# A helical minibinder against Cellulomonas ribonuclease VapC

The binder covered a mostly helical surface of Cellulomonas ribonuclease VapC, where small and hydrophobic side chains lay beside a polar loop. The 67-residue starting design met this surface with its second and third helices.

Target sequence: MTTTDPLWLLDVNVLMALAHPSHVHHGAAHAWFATVTAFATTALTETGLLRLSMNPAVTGQQISPSAALGLLSAIRALPAHRSVSDGASLAAPAIISTPAGYKQVTDLHLVNLAATSDAVLVTFDSRLANALHPDDRRHVHVLSPVAP

Starting binder: MSKEEEKELKELEKLMEELEKRKEGNPELKTAFEWGSIGLKKAIKTGNEKQFKHLVEYLKEVLEKHR

The two are predicted to dock like this:
């Protein structure tokens, strides 16, 4: 019997929304996360979570490096958590899309990593998905923001 | 278990009791209690002292934020 539940690779914006109640998408992220049976992080998204969580311009309040590492440890300890090794390269990609410029490189790397890891990248950024070649859009799931 | 470890566990119990009392109506405290409980159990089981101390700092800072 094949599983119908994908492995959800979480973009940094989803991790931030889950971890920080001041994030505009906090409620939507948690509502979706309650349905998740397996989710993944990778070194790149974990590093992004750490850096942004310690940045008061992003969170509205500074947390210490030790507390940020505690938050990451808590996420990694969740039963649904999986680690995805970052072995993909845009030099030999599984995806068709190519970066239009330097600002899209990290996003496309994560899409390519999801494709090569039998995972789906989860993001709030609909513009990322809209910029992809149509055949690559299956590797991304865009979460709906909570309506006002 | 050493005396220092017993003191740390007692202090942790007080921290978790405070989080549990205050978590209703506060999503950050609720998340910290739920995720922190799981993380601490794993850190204790695996003997990872650095992970344990970081988790305690996370919980303390979230609780202090919402005094």
């Amino acid at each position: 019997m094949t599983t119908t539940d994908p492995l959800w690779l979480l973009d940094v914006n989803v991790l931030m929304a889950l971890a920080h109640p001041s994030h505009v998408h906090h409620g939507a992220a948690h509502a979706w996360f309650a349905t998740v049976t397996a989710f993944a992080t990778t070194a790149l998204t974990e590093t992004g979570l750490l850096r942004l969580s310690m940045n008061p311009a992003v969170t509205g309040q500074q947390i210490s490096p030790s507390a940020a590492l505690g938050l990451l440890s808590a996420i990694r300890a969740l039963p649904a958590h999986r680690s995805v090794s970052d072995g993909a390269s845009l030099a030999a990609p599984a995806i068709i899309s190519t970066p239009a410029g330097y600002k899209q490189v990290t996003d496309l790397h994560l899409v390519n990593l999801a494709a090569t890891s039998d995972a789906v990248l989860v993001t709030f950024d609909s513009r990322l998905a809209n910029a992809l070649h149509p055949d690559d859009r299956r590797h991304v799931h865009v979460l709906s923001p909570v309506a006002p | 278990m050493s005396k220092e470890e017993e003191k740390e566990l007692k202090e942790l119990e007080k921290l978790m009791e405070e989080l549990e009392k205050r978590k209703e109506g506060n999503p950050e405290l609720k998340t910290a209690f739920e995720w922190g409980s799981i993380g601490l159990k794993k850190a204790i089981k695996t003997g990872n002292e650095k992970q344990f101390k970081h988790l305690v700092e996370y919980l303390k800072e979230v609780l202090e934020k919402h005094r």

All structures and outcomes here were computed, and none was measured. Each step edited the best design so far, the incumbent, and was compared with it.

## 1. Position 28

With p.Glu28Ser, the binder was predicted to hold the target about as firmly, and the incumbent stayed. Serine on helix 2 rested against target Pro21 as glutamate had, suggesting that this contact needed neither length nor charge.

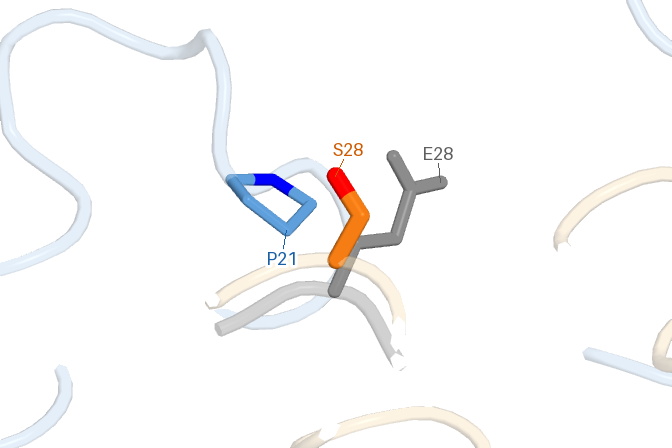
The p.Glu28Ser edit beside target Pro21, with the old side chain gray, the new one orange and target residues blue. These views use one predicted model apiece and draw its polar contacts as dashes; the text goes by what most predictions agree on, which may be fewer bonds.

## 2. Positions 35, 42 and 61

For p.Trp35Ile/p.Lys42Gln/p.Glu61Leu, the computed verdict was a large loss, with no reliable pose. Binder Trp35 had packed against target Leu18, Leu71, Ile75 and Leu78, Lys42 against target Ala77, and Glu61 had hydrogen-bonded to target Ser64. Hydrophobic bulk, a charge and hydrogen bonding went together, so no single edit could be blamed.

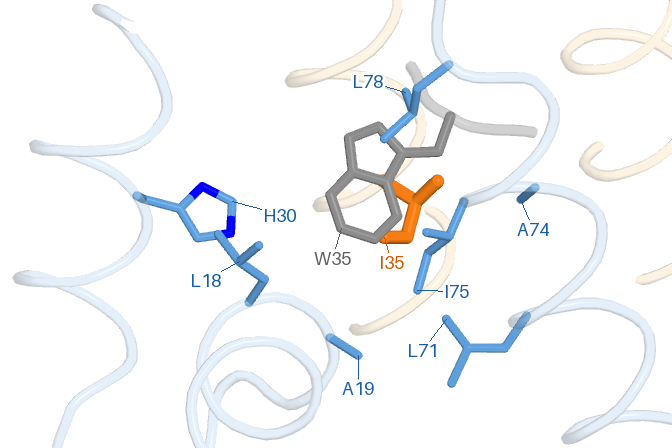
The p.Trp35Ile edit among target Leu18, Leu71, Ile75 and Leu78.

## 3. Position 35

The p.Trp35Ala variant was modelled as a severely impaired binder and could not be placed confidently. Replacing the indole with a methyl group probably left the target's leucine and isoleucine cluster uncovered.

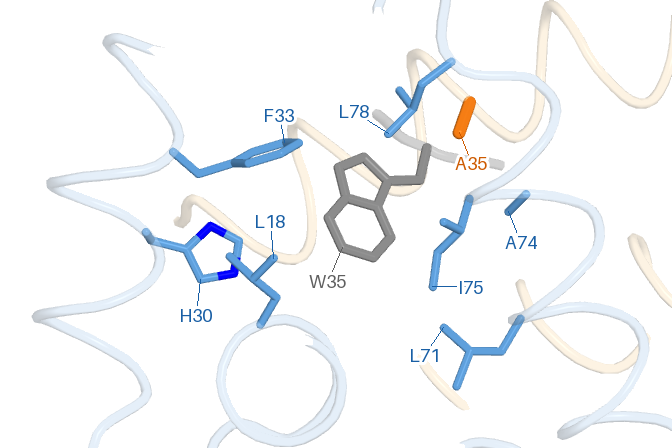
The p.Trp35Ala edit near target Leu18, Leu71, Ile75 and Leu78.

## 4. Position 38

The p.Ile38Ala edit left the predicted stability of the complex about unchanged and was not kept. Isoleucine on helix 2 had touched target Ala77, Leu78 and Pro79, whereas alanine reached only Ala77. The lost packing had apparently contributed little.

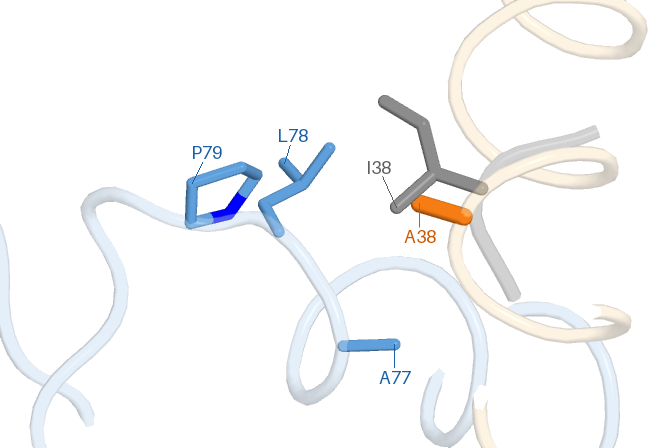
The p.Ile38Ala edit beside target Ala77, Leu78 and Pro79.

## 5. Position 55

The p.Leu55Phe variant was expected to lose much of its affinity, and its pose was uncertain. Leucine on helix 3 had lain against target Gly70, Ser73 and Ala74. Such small residues let helices approach closely, perhaps too closely to suit a rigid ring.

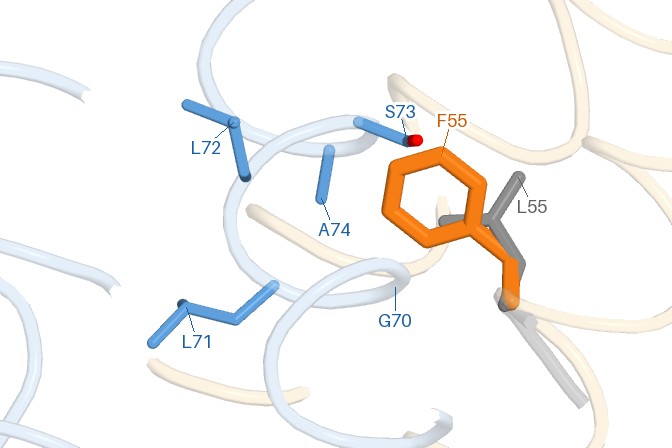
The p.Leu55Phe variant laid onto the earlier pose, near target Gly70, Ser73 and Ala74.

## 6. Position 27

With p.Pro27Ala, the modelled binder held on about as firmly, so the incumbent stood. Both side chains only grazed target His26, consistent with a peripheral position on helix 2.

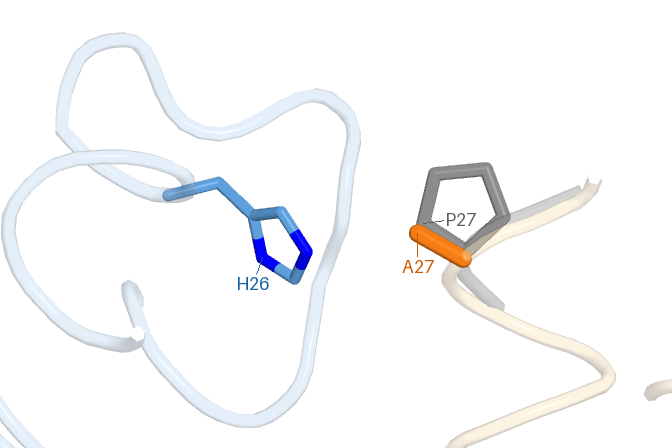
The p.Pro27Ala edit beside target His26.

## 7. Position 35

For p.Trp35Tyr, the prediction was a heavy loss, and no dependable pose emerged. Aromatic character alone was evidently insufficient. Tyrosine's smaller ring and polar hydroxyl probably matched the target's hydrophobic cluster less well than the broad indole.

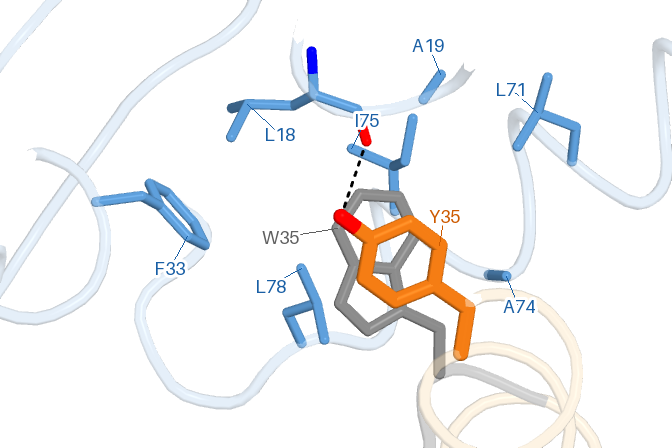
The p.Trp35Tyr edit among target Leu18, Leu71, Ile75 and Leu78.

## 8. Position 58

The p.Tyr58Asn variant came out as a badly impaired binder in the model, without a trustworthy placement. Tyrosine on helix 3 had covered target Ala67, Gly70 and Leu71. A short polar amide was unlikely to replace a flat ring over that nonpolar patch.

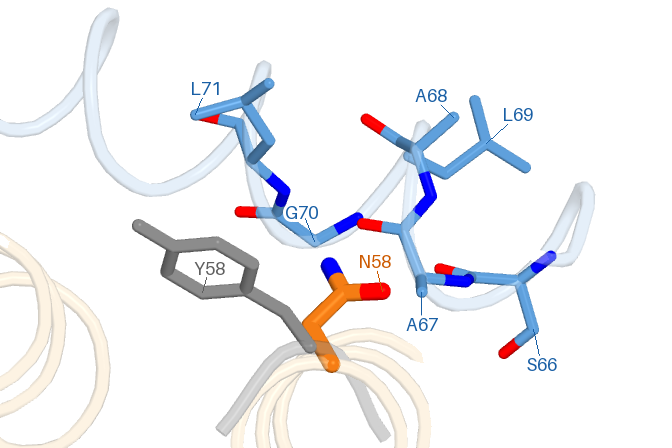
The p.Tyr58Asn variant laid onto the earlier pose, near target Ala67, Gly70 and Leu71.

## 9. Position 38

The p.Ile38Tyr edit greatly stabilized the predicted complex and became the incumbent. Tyrosine met the same target residues as isoleucine, Ala77, Leu78 and Pro79, while binder Trp35 gained contact with target Ala19. Since alanine had been neutral here, the ring probably added packing that neither aliphatic residue supplied, and may have seated helix 2 better.

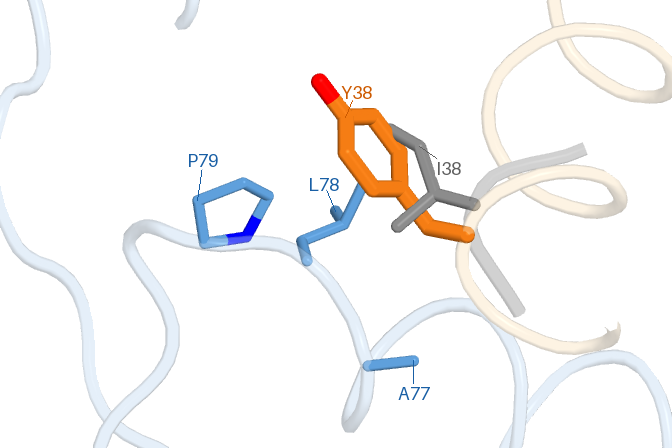
The p.Ile38Tyr edit against target Ala77, Leu78 and Pro79.

## 10. Positions 28, 39 and 61

The p.Glu28Val/p.Gly39Leu/p.Glu61Asp variant was predicted to lose affinity sharply and had no convincing pose. Binder Gly39 had just brushed target Ala74 and Ala77, so leucine may have crowded them. Aspartate may also have fallen short of target Ser64, and valine altered the residue facing target Pro21. These effects could not be separated.

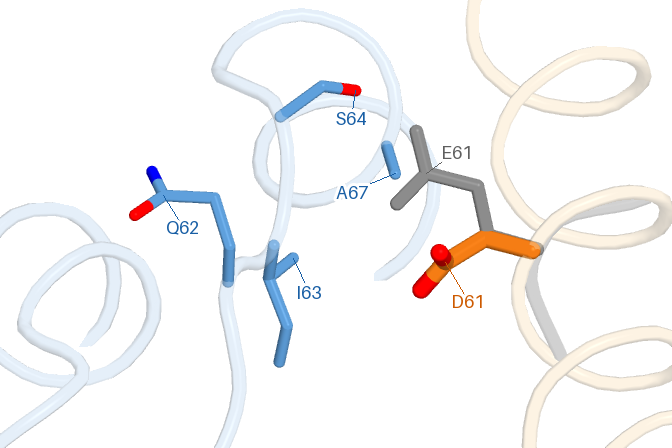
The p.Glu61Asp edit near target Ser64 and Ala67, with the variant laid onto the earlier pose.

## 11. Positions 27, 54 and 59

With p.Pro27Glu/p.His54Asp/p.Leu59Val, the binder was predicted to hold the target more firmly, and all the edits were carried forward. Asp54 on helix 3 kept histidine's hydrogen bond to target Ser66 and its packing on target Ser66 and Leu69. Binder Glu27 newly grazed target His26, and position 59 had no steady target contact before or after. A carboxylate is a good acceptor for a serine hydroxyl, but no edit was isolated as the cause.

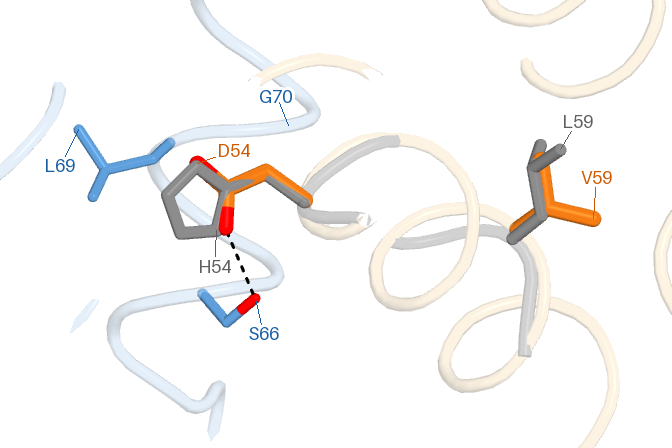
The p.His54Asp/p.Leu59Val edits, with target Ser66, Leu69 and Gly70.

## 12. Position 57

For p.Glu57Gln, the computed verdict was a gain, making it the incumbent. Glutamine packed against target Ser66 and Ala67 just as glutamate had, so the contacts did not explain the result. Removing a charge between binder Asp54 and Glu61 may have eased repulsion along helix 3.

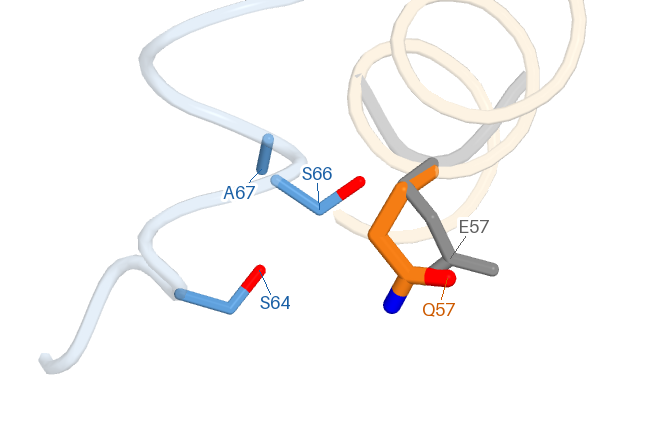
The p.Glu57Gln edit near target Ser64, Ser66 and Ala67.

## 13. Positions 28, 50 and 55

The p.Glu28Leu/p.Lys50Phe/p.Leu55Tyr variant was modelled as a much poorer binder whose placement was unresolved. Hydrophobic residues replaced charged ones beside target Pro21 and Leu69, and another ring entered the spot facing target Gly70 and Ala74. That ring was a suspect after step 5, though the edits were confounded.

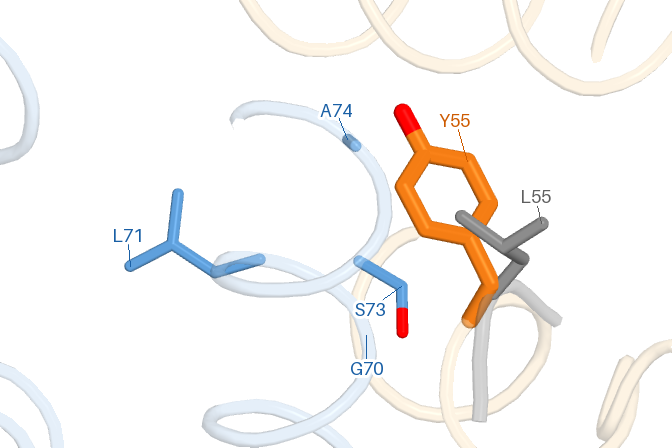
The p.Leu55Tyr edit near target Gly70, Ser73 and Ala74, with the variant laid onto the earlier pose.

## 14. Position 55

The p.Leu55Ile edit destabilized the predicted complex and was dropped. Isoleucine kept target Gly70 but traded Ala74 for Ser73, and binder Tyr38 lost contact with target Ala77. With volume unchanged, the branch nearer the backbone probably disturbed the fit, making shape important as well as size.

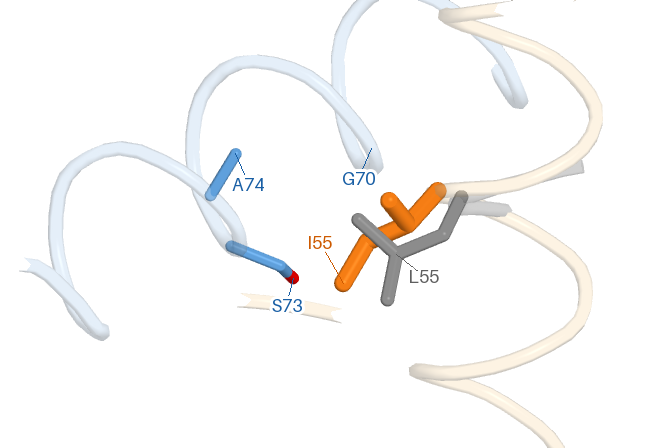
The p.Leu55Ile edit against target Gly70, Ser73 and Ala74.

## 15. Position 50

The p.Lys50Glu variant was expected to lose a great deal of affinity and yielded no reliable pose. Lysine on helix 3 had scarcely reached target Leu69, so direct contacts did not account for this. One possibility was repulsion between the new carboxylate and binder Asp54, a turn away.

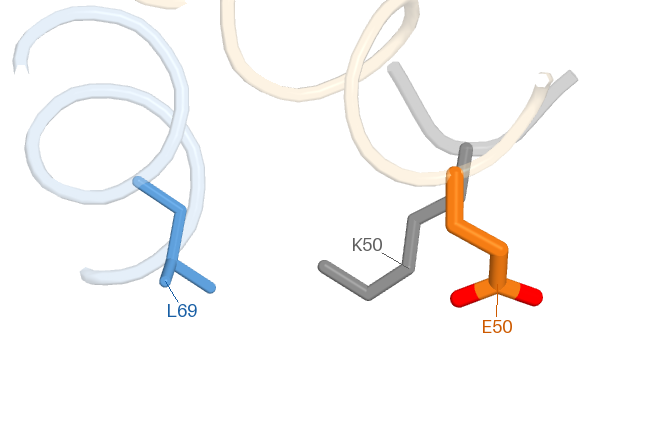
The p.Lys50Glu variant laid onto the earlier pose, beside target Leu69.

## 16. Positions 35, 55 and 65

With p.Trp35Ile/p.Leu55His/p.Lys65Gln, the binder was predicted to hold on far less firmly and could not be positioned with confidence. The edits removed the indole from the target's hydrophobic cluster, put a polar ring opposite target Gly70, and replaced the lysine that hydrogen-bonded to target Gln61. Earlier steps cast suspicion on positions 35 and 55, but the cost of each edit remained unknown.

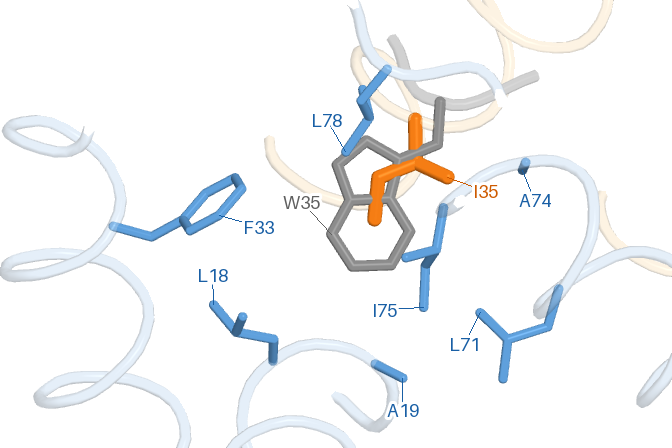
The p.Trp35Ile edit among target Leu18, Ala19, Leu71, Ile75 and Leu78.

## 17. Position 55

For p.Leu55Tyr alone, the computed verdict was a large loss, again without a settled pose. This edit was therefore enough to produce an outcome like that of step 13. The ring probably fitted poorly where leucine had met target Gly70 and Ala74.

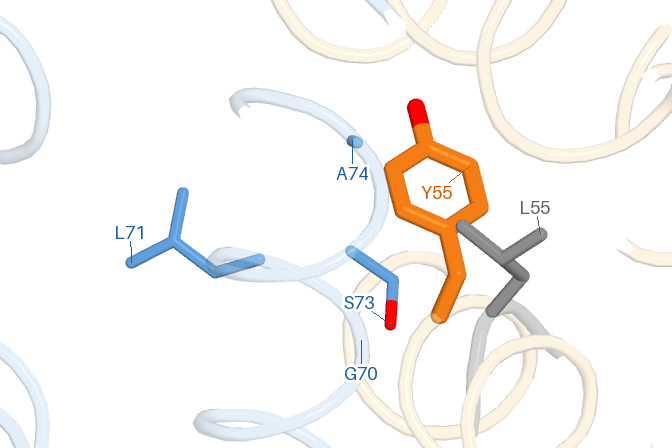
The p.Leu55Tyr variant laid onto the earlier pose, near target Gly70 and Ala74.

## 18. Position 42

The p.Lys42Tyr variant was modelled as a greatly impaired binder. Lysine on helix 2 had packed on target Ala77, but tyrosine met target His30 instead, and binder Leu55 lost target Gly70. This suggested that the binder had shifted, giving up its close helical fit.

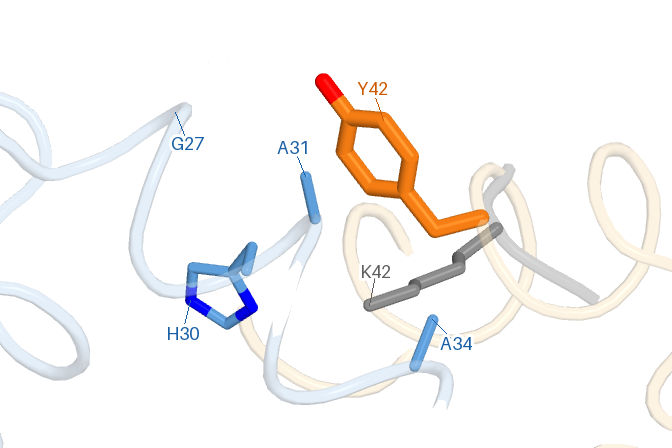
The p.Lys42Tyr edit near target His30, with the old binder laid onto the new pose.

## 19. Position 55

The p.Leu55Phe edit, now on the later incumbent, strongly destabilized the predicted complex. This time a pose emerged, with phenylalanine keeping target Gly70 and Ala74 and adding Ser73. The contacts alone did not explain the loss, but the ring may have touched these residues while fitting them poorly.

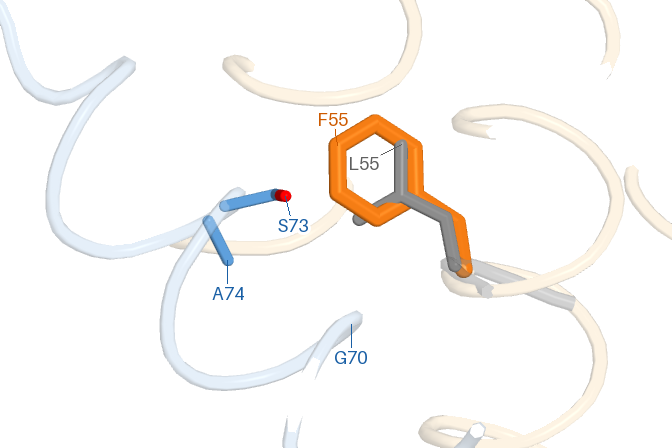
The p.Leu55Phe edit against target Gly70, Ser73 and Ala74.

## What the target wanted

The best design came from step 12 and carried p.Pro27Glu/p.Ile38Tyr/p.His54Asp/p.Glu57Gln/p.Leu59Val. It was predicted to bind far better than the start, with a confidently modelled interface.

Final binder: MSKEEEKELKELEKLMEELEKRKEGNEELKTAFEWGSYGLKKAIKTGNEKQFKDLVQYVKEVLEKHR

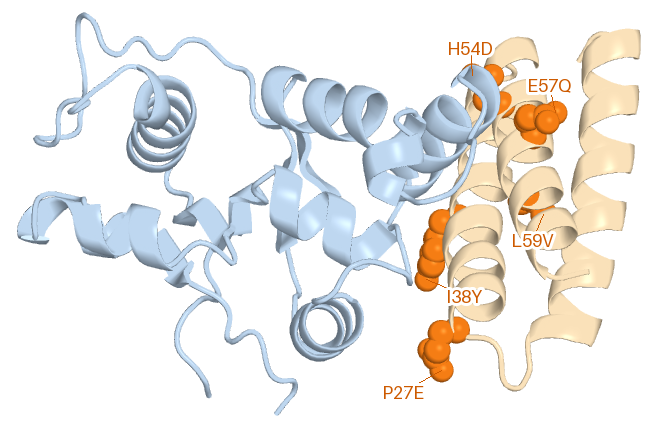
The final complex, with the target pale blue, the binder pale orange and side chains that differ from the start as orange spheres.

The predictions favored a nonpolar center with specific shapes. On binder helix 2, that meant tryptophan at 35 against target Leu18, Ala19, Leu71, Ile75 and Leu78, and tyrosine at 38 across target Ala77 to Pro79. On helix 3, it meant leucine at 55 against target Gly70 and Ala74, and tyrosine at 58 over target Ala67, Gly70 and Leu71.

At the polar edge, they favored neutral glutamine over glutamate at binder position 57. Binder Asp54, Glu61 and Lys65 hydrogen-bonded to target Ser66, Ser64 and Gln61 respectively, although none was tested alone. Binder positions 27 and 28 tolerated alanine and serine respectively.

The predictions argued against smaller side chains at binder position 35, asparagine at 58, rings or isoleucine at 55, tyrosine in place of Lys42, and glutamate in place of Lys50.